Design review of a nanobody against immunity protein 10

The target is immunity protein 10 of a polymorphic toxin system from Pseudomonadota.

Target sequence: MMTYDLYGVECLNLVSAKAQIEALAGILFEERDSTYHGGVYYLYGDNSSEHFVLKNNIDPYDGEPVEQEFSDYPVLLYVNATGRSLELMEILKRKAGFSLLRHEVF

Starting nanobody, numbered sequentially along the chain: QVQLQESGGGLVQAGGSLRLSCAASGSIFRLDAMGWYRQAPGKEREFVAGITSDGRTYYADSVKGRFTISRDNDTVYLQMNSLKPEDTAVYYCAANPNLAAWDDDVTPYWGQGTQVTVSS

Co-folded model of the target and the binder:
């Protein structure tokens, strides 16, 4: 059972959110660039396992929100293909500004 | 889970057209995005075109104006016009349950690929 969660962050900029998530989840992000959806983002993991993507909610391709339904959230955290969704929800809720926006089980 | 099957590749003269199709099957709750990547010999796989479930489309600069992506539920199409020899590559269909980026490192579902060869 693999879960895909989306979180929105209101109170932190991208760099501050990166540092907080690294501390809370015990991970290290690597910087990547996607000029077609969200621009520069931070990646933990890869497509063969659990992976986190942290990015600004603005698409450099057209200047619109990456997640248009959630335009009020300037920073997005994708927690993809995780088997520990409930654990991560508990951890991330301890920080102000982390809101669960979408929860999908596959 | 998700299985992707491409069709429509082949050999075509420069200036010609091809239409690729990719059908997704399997037990899924939703596919947020579907798209196409390509890999030429000796090169890294690169993004070509993508379409989200809400209908937003994205194109690599090298194909903009020549290629058109469209989607009907879980089938995605790539209309390729004005083909050039540099478009020669294996084209891969890709799908994301939760699109984080148009980046193959965060794209979990892939087809087997279909060869497109554009002769000069």
């Amino acid at each position: 059972m693999m879960t895909y969660d989306l979180y929105g962050v209101e109170c932190l900029n991208l760099v501050s959110a990166k540092a907080q998530i690294e501390a809370l989840a015990g991970i290290l992000f690597e910087e990547r660039d996607s000029t077609y959806h969200g621009g520069v983002y931070y990646l933990y993991g890869d497509n063969s396992s659990e992976h986190f993507v942290l990015k600004n909610n603005i698409d450099p391709y057209d200047g619109e929100p990456v997640e248009q339904e959630f335009s009020d959230y300037p920073v997005l955290l994708y927690v993809n293909a995780t088997g520990r969704s409930l654990e991560l929800m508990e951890i991330l809720k301890r920080k102000a500004g982390f809101s669960l926006l979408r929860h999908e089980v596959f | 889970q998700v299985q992707l099957q491409e069709s429509g590749g082949g050999l075509v003269q420069a200036g010609g057209s091809l239409r690729l199709s990719c059908a997704a099957s399997g037990s899924i709750f939703r596919l947020d995005a579907m798209g196409w990547y390509r890999q030429a010999p000796g090169k890294e796989r690169e993004f070509v075109a993508g379409i989200t479930s809400d209908g937003r489309t994205y194109y690599a600069d090298s194909v903009k104006g020549r290629f058109t992506i469209s989607r009907d539920n879980d089938t995605v199409y790539l209309q390729m016009n004005s083909l050039k020899p540099e478009d020669t590559a294996v084209y891969y269909c890709a799908a994301n349950p939760n699109l984080a980026a148009w980046d193959d490192d965060v794209t979990p579902y892939w087809g087997q690929g279909t060869q497109v060869t554009v002769s000069s």

All structures and outcomes described here are model predictions, and none was measured experimentally.

The first variant combined F29M in CDR1 with W102Q and D105W in CDR3, and computed binding fell sharply. In the starting design, Phe29 lay against the target's Val105 and Phe106, and Trp102 against its Tyr36 and His37. Asp105 formed a salt bridge with target Arg32 and a backbone hydrogen bond with target Asn47. The variant could not be placed reliably on the target. Losing aromatic packing and a charge pair together may explain this, but no single mutation can be blamed.

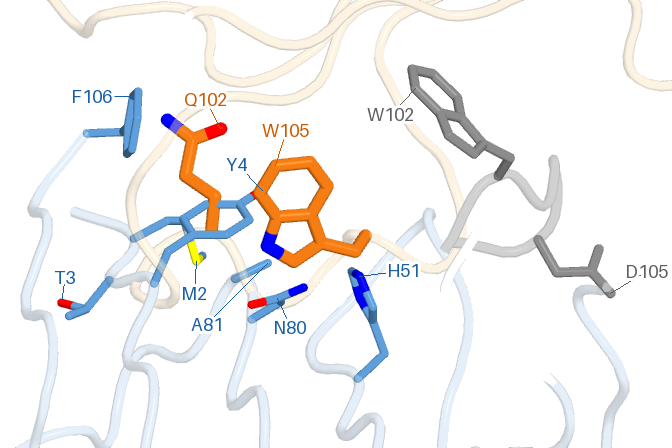
D105W and W102Q laid onto the earlier pose, with old side chains gray, new ones orange and target residues, including Tyr4, His51 and Phe106, blue. Here and below, any dashes link polar atoms that lie close in one sampled model; only those that persist from model to model count as bonds in the text.

F29Y alone was predicted to be harmful, and again the pose was uncertain. Tyrosine adds only a hydroxyl to the ring that rested on the target's Val105 and Phe106, so this nonpolar patch may accommodate a polar tip poorly.

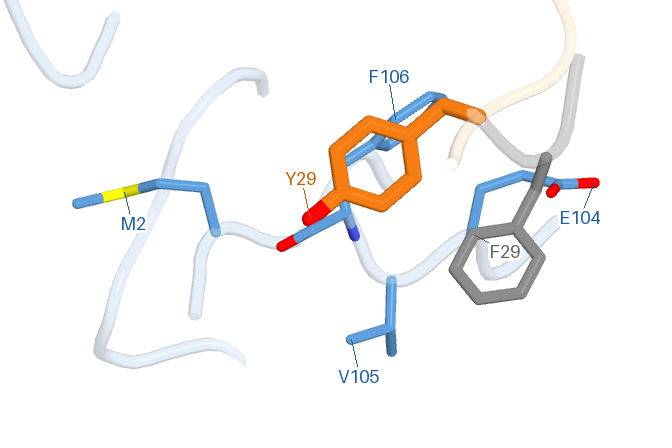
F29Y laid onto the earlier pose, beside target Met2, Glu104, Val105 and Phe106.

With I28S in CDR1 and L99H and D103E in CDR3, predicted affinity was higher, and this variant became the working design. Ile28 had only grazed target Phe106, and serine made no lasting contact. His99 kept leucine's packing on target His37 and also reached Val66. Glu103 kept the hydrogen bond and packing with target Tyr41 but gave up aspartate's salt bridge to Arg32. The wider reach of His99 may have helped, although the mutations were not tested separately.

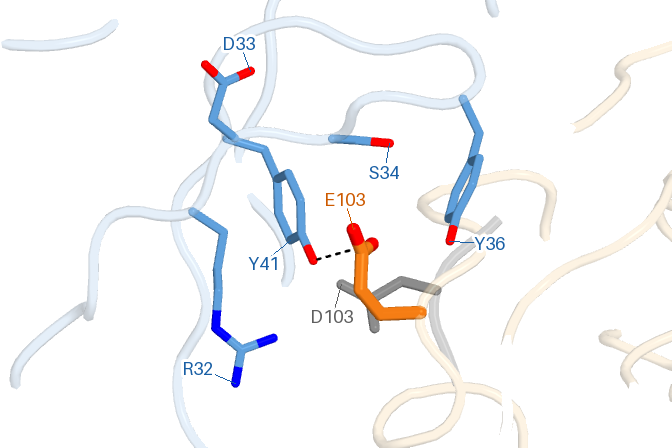
D103E with target Arg32, Ser34, Tyr36 and Tyr41.

A variant carrying H99L, D105Y and P108W, all in CDR3, scored below the working design. Leu99 touched target Val66 and hydrogen-bonded through its backbone to Lys55, but no longer packed on His37. Tyr105 found no stable partner, forfeiting aspartate's links to target Arg32 and Asn47. Trp108 made a backbone hydrogen bond to Asn47, which proline had only brushed. The lost salt bridge is one plausible cost among several changes in the loop.

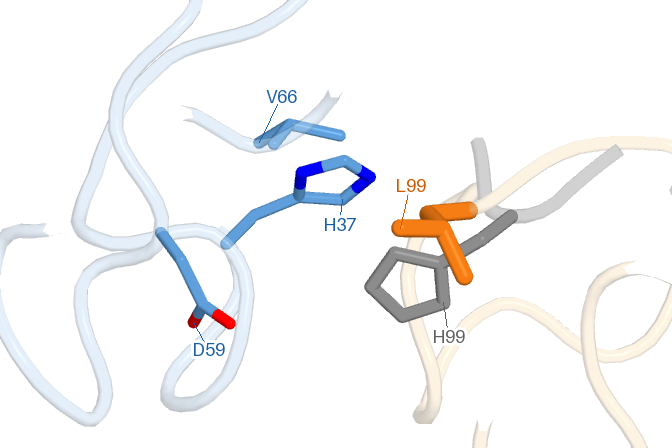
H99L with target His37, Asp59 and Val66.

R56K in CDR2, together with D104I and P108A in CDR3, was predicted to bind better, and all three were carried forward. Lys56 preserved arginine's salt bridges to the target's Asp59 and Asp62, while dropping its hydrogen bonds to the backbone of Pro65 and Val66. The binder's His99 now bonded to the Val66 backbone instead. Ile104 retained the backbone bond to target Asn47, and position 108 remained marginal. These contacts do not clearly explain the gain.

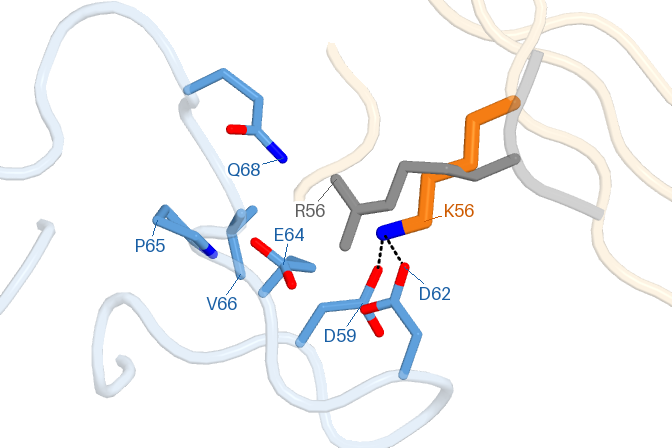
R56K with target Asp59, Asp62, Pro65 and Val66.

Computed binding went up with V106P in CDR3, which joined the working design. Valine had packed on the target's Leu43 and His51. Proline kept Leu43, added Asp46 and made a backbone hydrogen bond with Asn47, necessarily through its carbonyl. The pose shifted, bringing the binder's Phe29 onto target Tyr4 and its Glu103 against Ser34 and Tyr41, while Ala100 drew away from Val53 and Lys55. Proline restricts the backbone, so it may hold the loop in a shape suited to this surface.

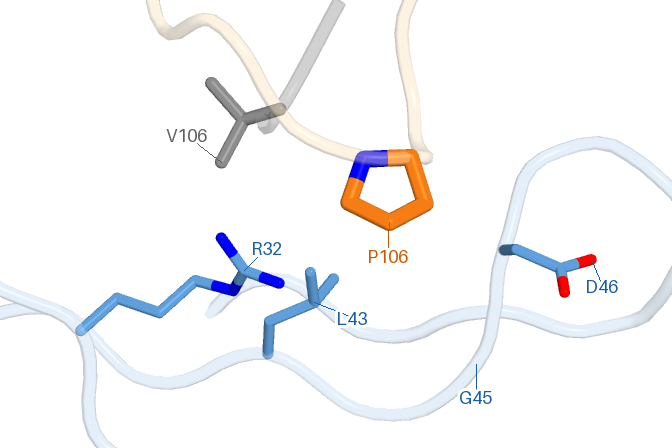
V106P with target Arg32, Leu43, Gly45 and Asp46, the old binder laid onto the new pose.

The combination of R30Y in CDR1, Y58V in CDR2 and D105L in CDR3 was predicted to bind much worse, with no dependable pose. Arg30 had formed a salt bridge with target Glu104, despite the like charge of Arg102 nearby. Tyr58 had hydrogen-bonded to target Asp59 and packed on it and Tyr61. Asp105, in the shifted pose, had hydrogen-bonded to target Tyr41 and touched Leu43. Each replacement removed a charge or hydrogen-bonding group in use, so any could have contributed.

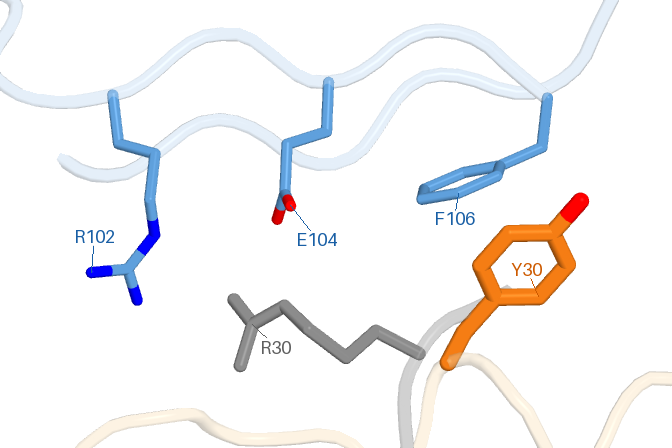
R30Y laid onto the earlier pose, near target Arg102, Glu104 and Phe106.

N98W in CDR3 lowered predicted affinity. Asparagine had packed on target Tyr78 and hydrogen-bonded to Asn80. Tryptophan spread across the target's Tyr41, Val53, Lys55 and Tyr78 but lost that bond. The larger contact area apparently did not compensate for a well-placed polar group.

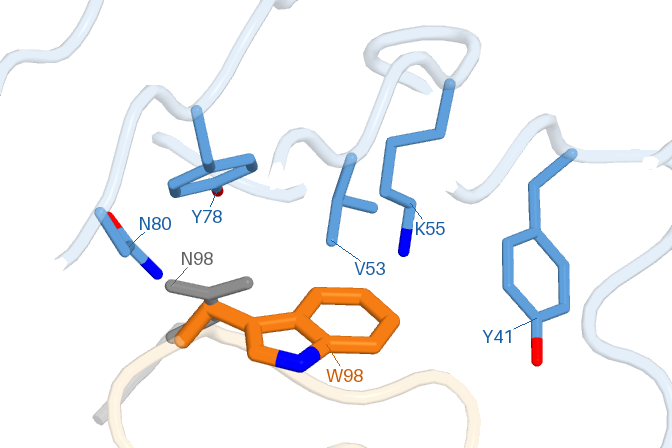
N98W with target Tyr41, Val53, Lys55, Tyr78 and Asn80.

A100V, also in CDR3, scored below the working design. Alanine had only skimmed the target's Lys55, Asp59 and Val66, whereas valine packed on its Tyr41. Farther away, the binder's Phe29 left target Tyr4 and Phe106, and Arg30 took its place. The branched side chain may have nudged the binder enough to spoil that aromatic packing.

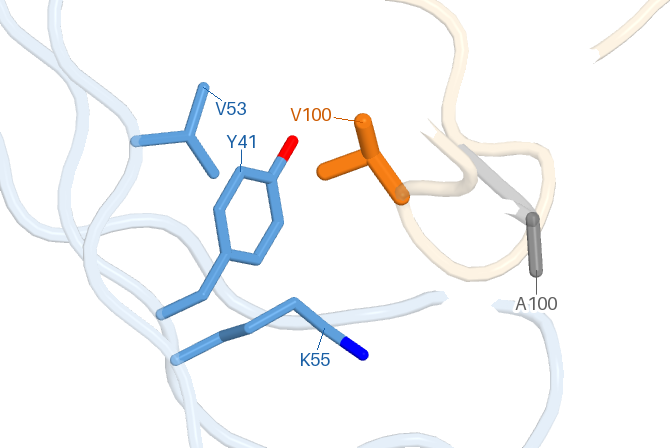
A100V with target Tyr41, Val53 and Lys55, the old binder laid onto the new pose.

Computed binding dropped steeply with K56R, H99W and E103T. Arg56 regained the bonds to the backbone of target Pro65 and Val66 and paired with Asp59, but not Asp62. Trp99 covered a broad patch including target Tyr41, Val53 and Tyr78, yet lost histidine's hydrogen bond to Val66. Thr103 hardly reached target Tyr41, where glutamate had packed on Ser34, His37 and Tyr41 and hydrogen-bonded to His37. Added bulk again seemed a poor trade for polar contacts, though the individual effects are unknown.

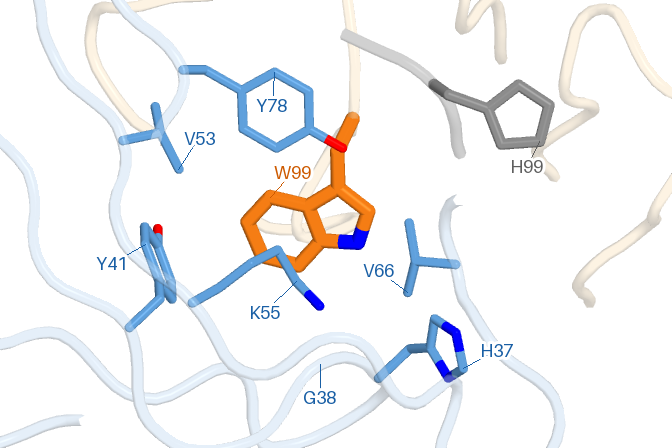
H99W with target His37, Tyr41, Val53, Lys55, Val66 and Tyr78.

Y109E, at the end of CDR3, was predicted to be harmful. Tyrosine had packed on target Asn47 and hydrogen-bonded to its backbone, and glutamate still packed on and bonded to that residue. The local contacts therefore explain little. A negative charge may be unwelcome near target Asp46, and the binder's Arg30 again displaced Phe29 from target Tyr4 and Phe106.

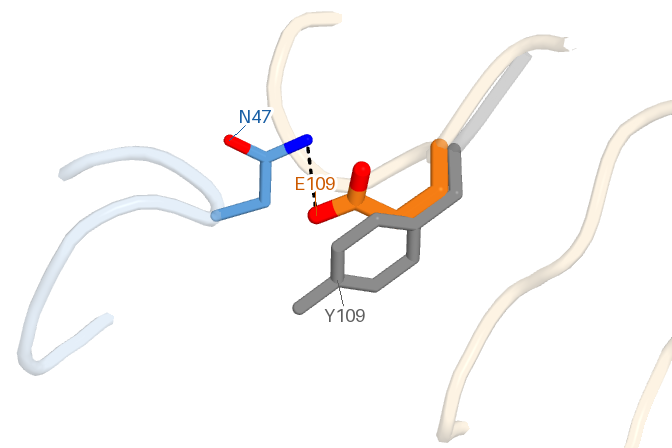
Y109E with target Asn47.

For D105E, predicted affinity was far lower. Aspartate had hydrogen-bonded to target Tyr41 and packed on Leu43, while glutamate made only a glancing contact with Arg32. The binder's Glu103 also lost its packing on Tyr41, and Thr107 its packing on Leu43. Since the charge was unchanged, the site appears to depend on aspartate's short reach.

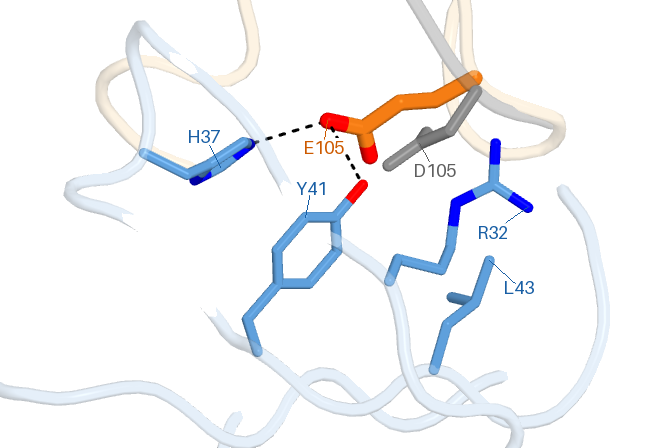
D105E with target Arg32, His37, Tyr41 and Leu43.

N98P was predicted to bind worse. Proline touched target Tyr4 in place of asparagine's contacts with Tyr78 and Asn80. Its neighbors rearranged, with the binder's Pro97 leaving Tyr4 and His99 moving from target Val66 to Val53 and Tyr78. As with tryptophan, the missing Asn80 bond is a likely cost, here perhaps compounded by an altered backbone.

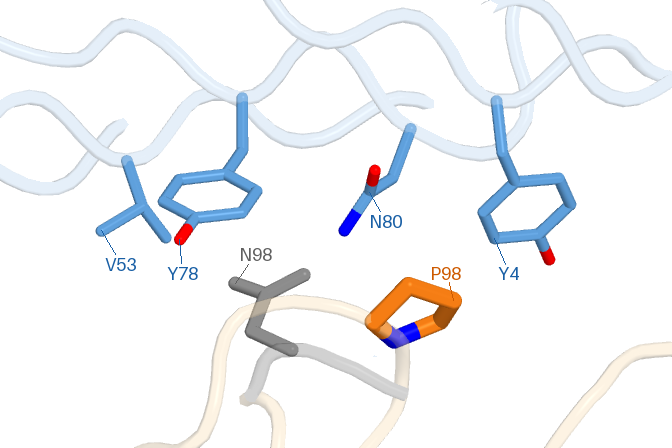
N98P with target Tyr4, Val53, Tyr78 and Asn80.

Together, N98D, D105K and P106M scored far below the working design. Asp98 kept the bond to target Asn80 but lost the Tyr78 packing. Lys105 traded target Tyr41 and Leu43 for a salt bridge with Glu30, packing on Asp46 and the backbone bond to Asn47 that proline had made. Met106 lay on target Leu43, Asp46 and His51. The pose moved, separating the binder's Tyr58 from target Asp59 and its Phe29 from Tyr4. The new salt bridge apparently could not offset this wider disturbance.

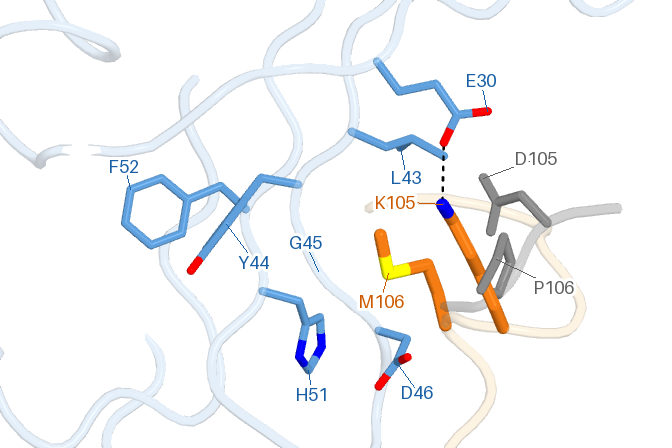
P106M and D105K with target Glu30, Leu43, Asp46 and His51.

Y58R, N98Y and A100S sent computed binding a long way down. Arg58 replaced tyrosine's hydrogen bond to target Asp59 with salt bridges to Asp59 and Asp62, and still touched Tyr61. Tyr98 packed on target Val53 and Tyr78 without bonding to Asn80, and Ser100 lost even alanine's light contacts. The result fits the earlier losses at position 98, but the other mutations may share responsibility.

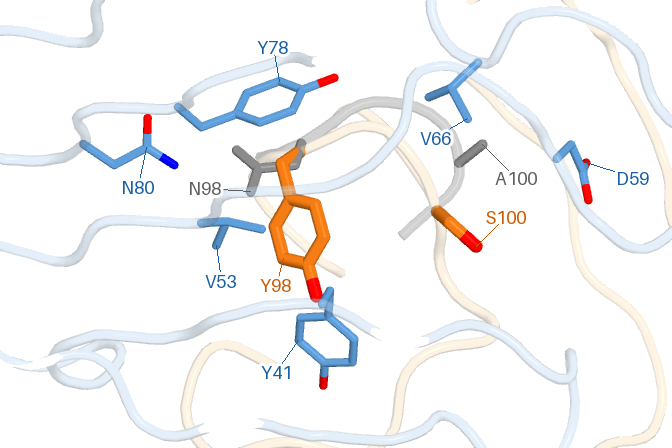
N98Y and A100S with target Tyr41, Val53, Tyr78 and Asn80.

K56G was predicted to be very harmful. Lysine's salt bridges to the target's Asp59 and Asp62 disappeared, and glycine made no consistent contact. The binder's Phe29 also slipped off target Tyr4 and Phe106, and its His99 stopped packing on Val66. This suggests that a positive charge at the acidic loop helps steady the whole pose, although glycine's flexibility could also matter.

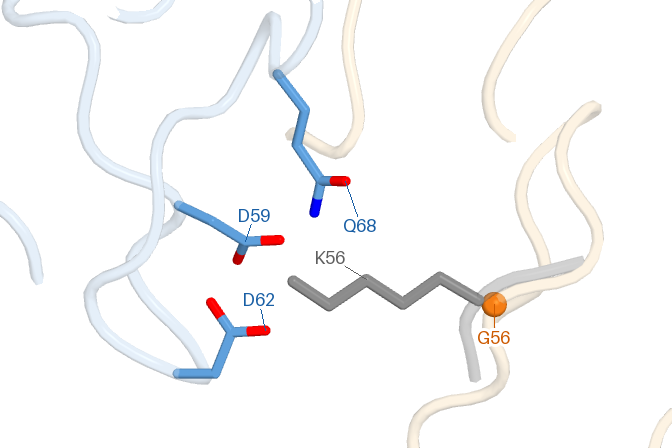
K56G with target Asp59, Asp62 and Gln68.

The best design overall was the V106P variant, which also carried I28S, R56K, L99H, D103E, D104I and P108A. It was predicted to bind far better than the starting nanobody, with a confidently modelled interface.

Final sequence: QVQLQESGGGLVQAGGSLRLSCAASGSSFRLDAMGWYRQAPGKEREFVAGITSDGKTYYADSVKGRFTISRDNDTVYLQMNSLKPEDTAVYYCAANPNHAAWEIDPTAYWGQGTQVTVSS

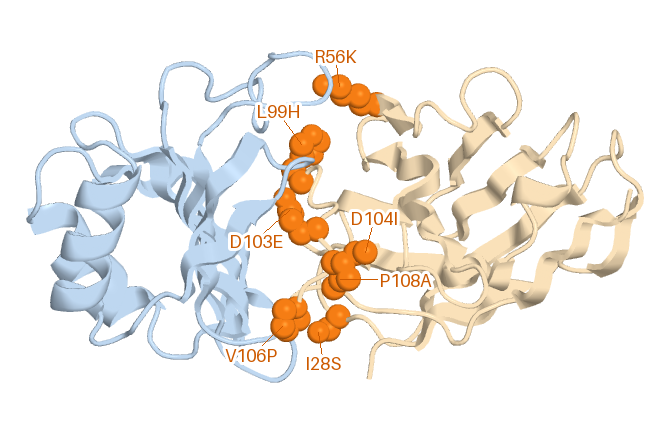
The final complex, with the target pale blue, the binder pale orange and side chains that differ from the start shown as orange spheres.

Against this target, the predictions favor a precisely fitted CDR3 supported by the other loops. In CDR3 they prefer Asn98 for the target's Tyr78 and Asn80, a small alanine at 100, a short Asp105 for its Tyr41, Pro106 against its Leu43 and Asp46, and Tyr109 beside its Asn47. In CDR2 they favor a positive side chain at 56 facing target Asp59 and Asp62, and in CDR1 phenylalanine at 29 against target Tyr4 and Phe106. The binder's Arg30, Tyr58, His99, Trp102 and Glu103 also carry the modelled interface, offering a charge pair, aromatic packing and hydrogen bonds, but were changed only in combinations.

The predictions argue against adding a hydroxyl at 29, removing the charge at 56, placing bulk or proline at 98, enlarging 100 to valine or putting an acid at 109. Every replacement of Asp105 appeared in a lower-scoring variant, including the conservative glutamate. More contact area or a new salt bridge was no assurance of higher predicted affinity when existing hydrogen bonds were lost.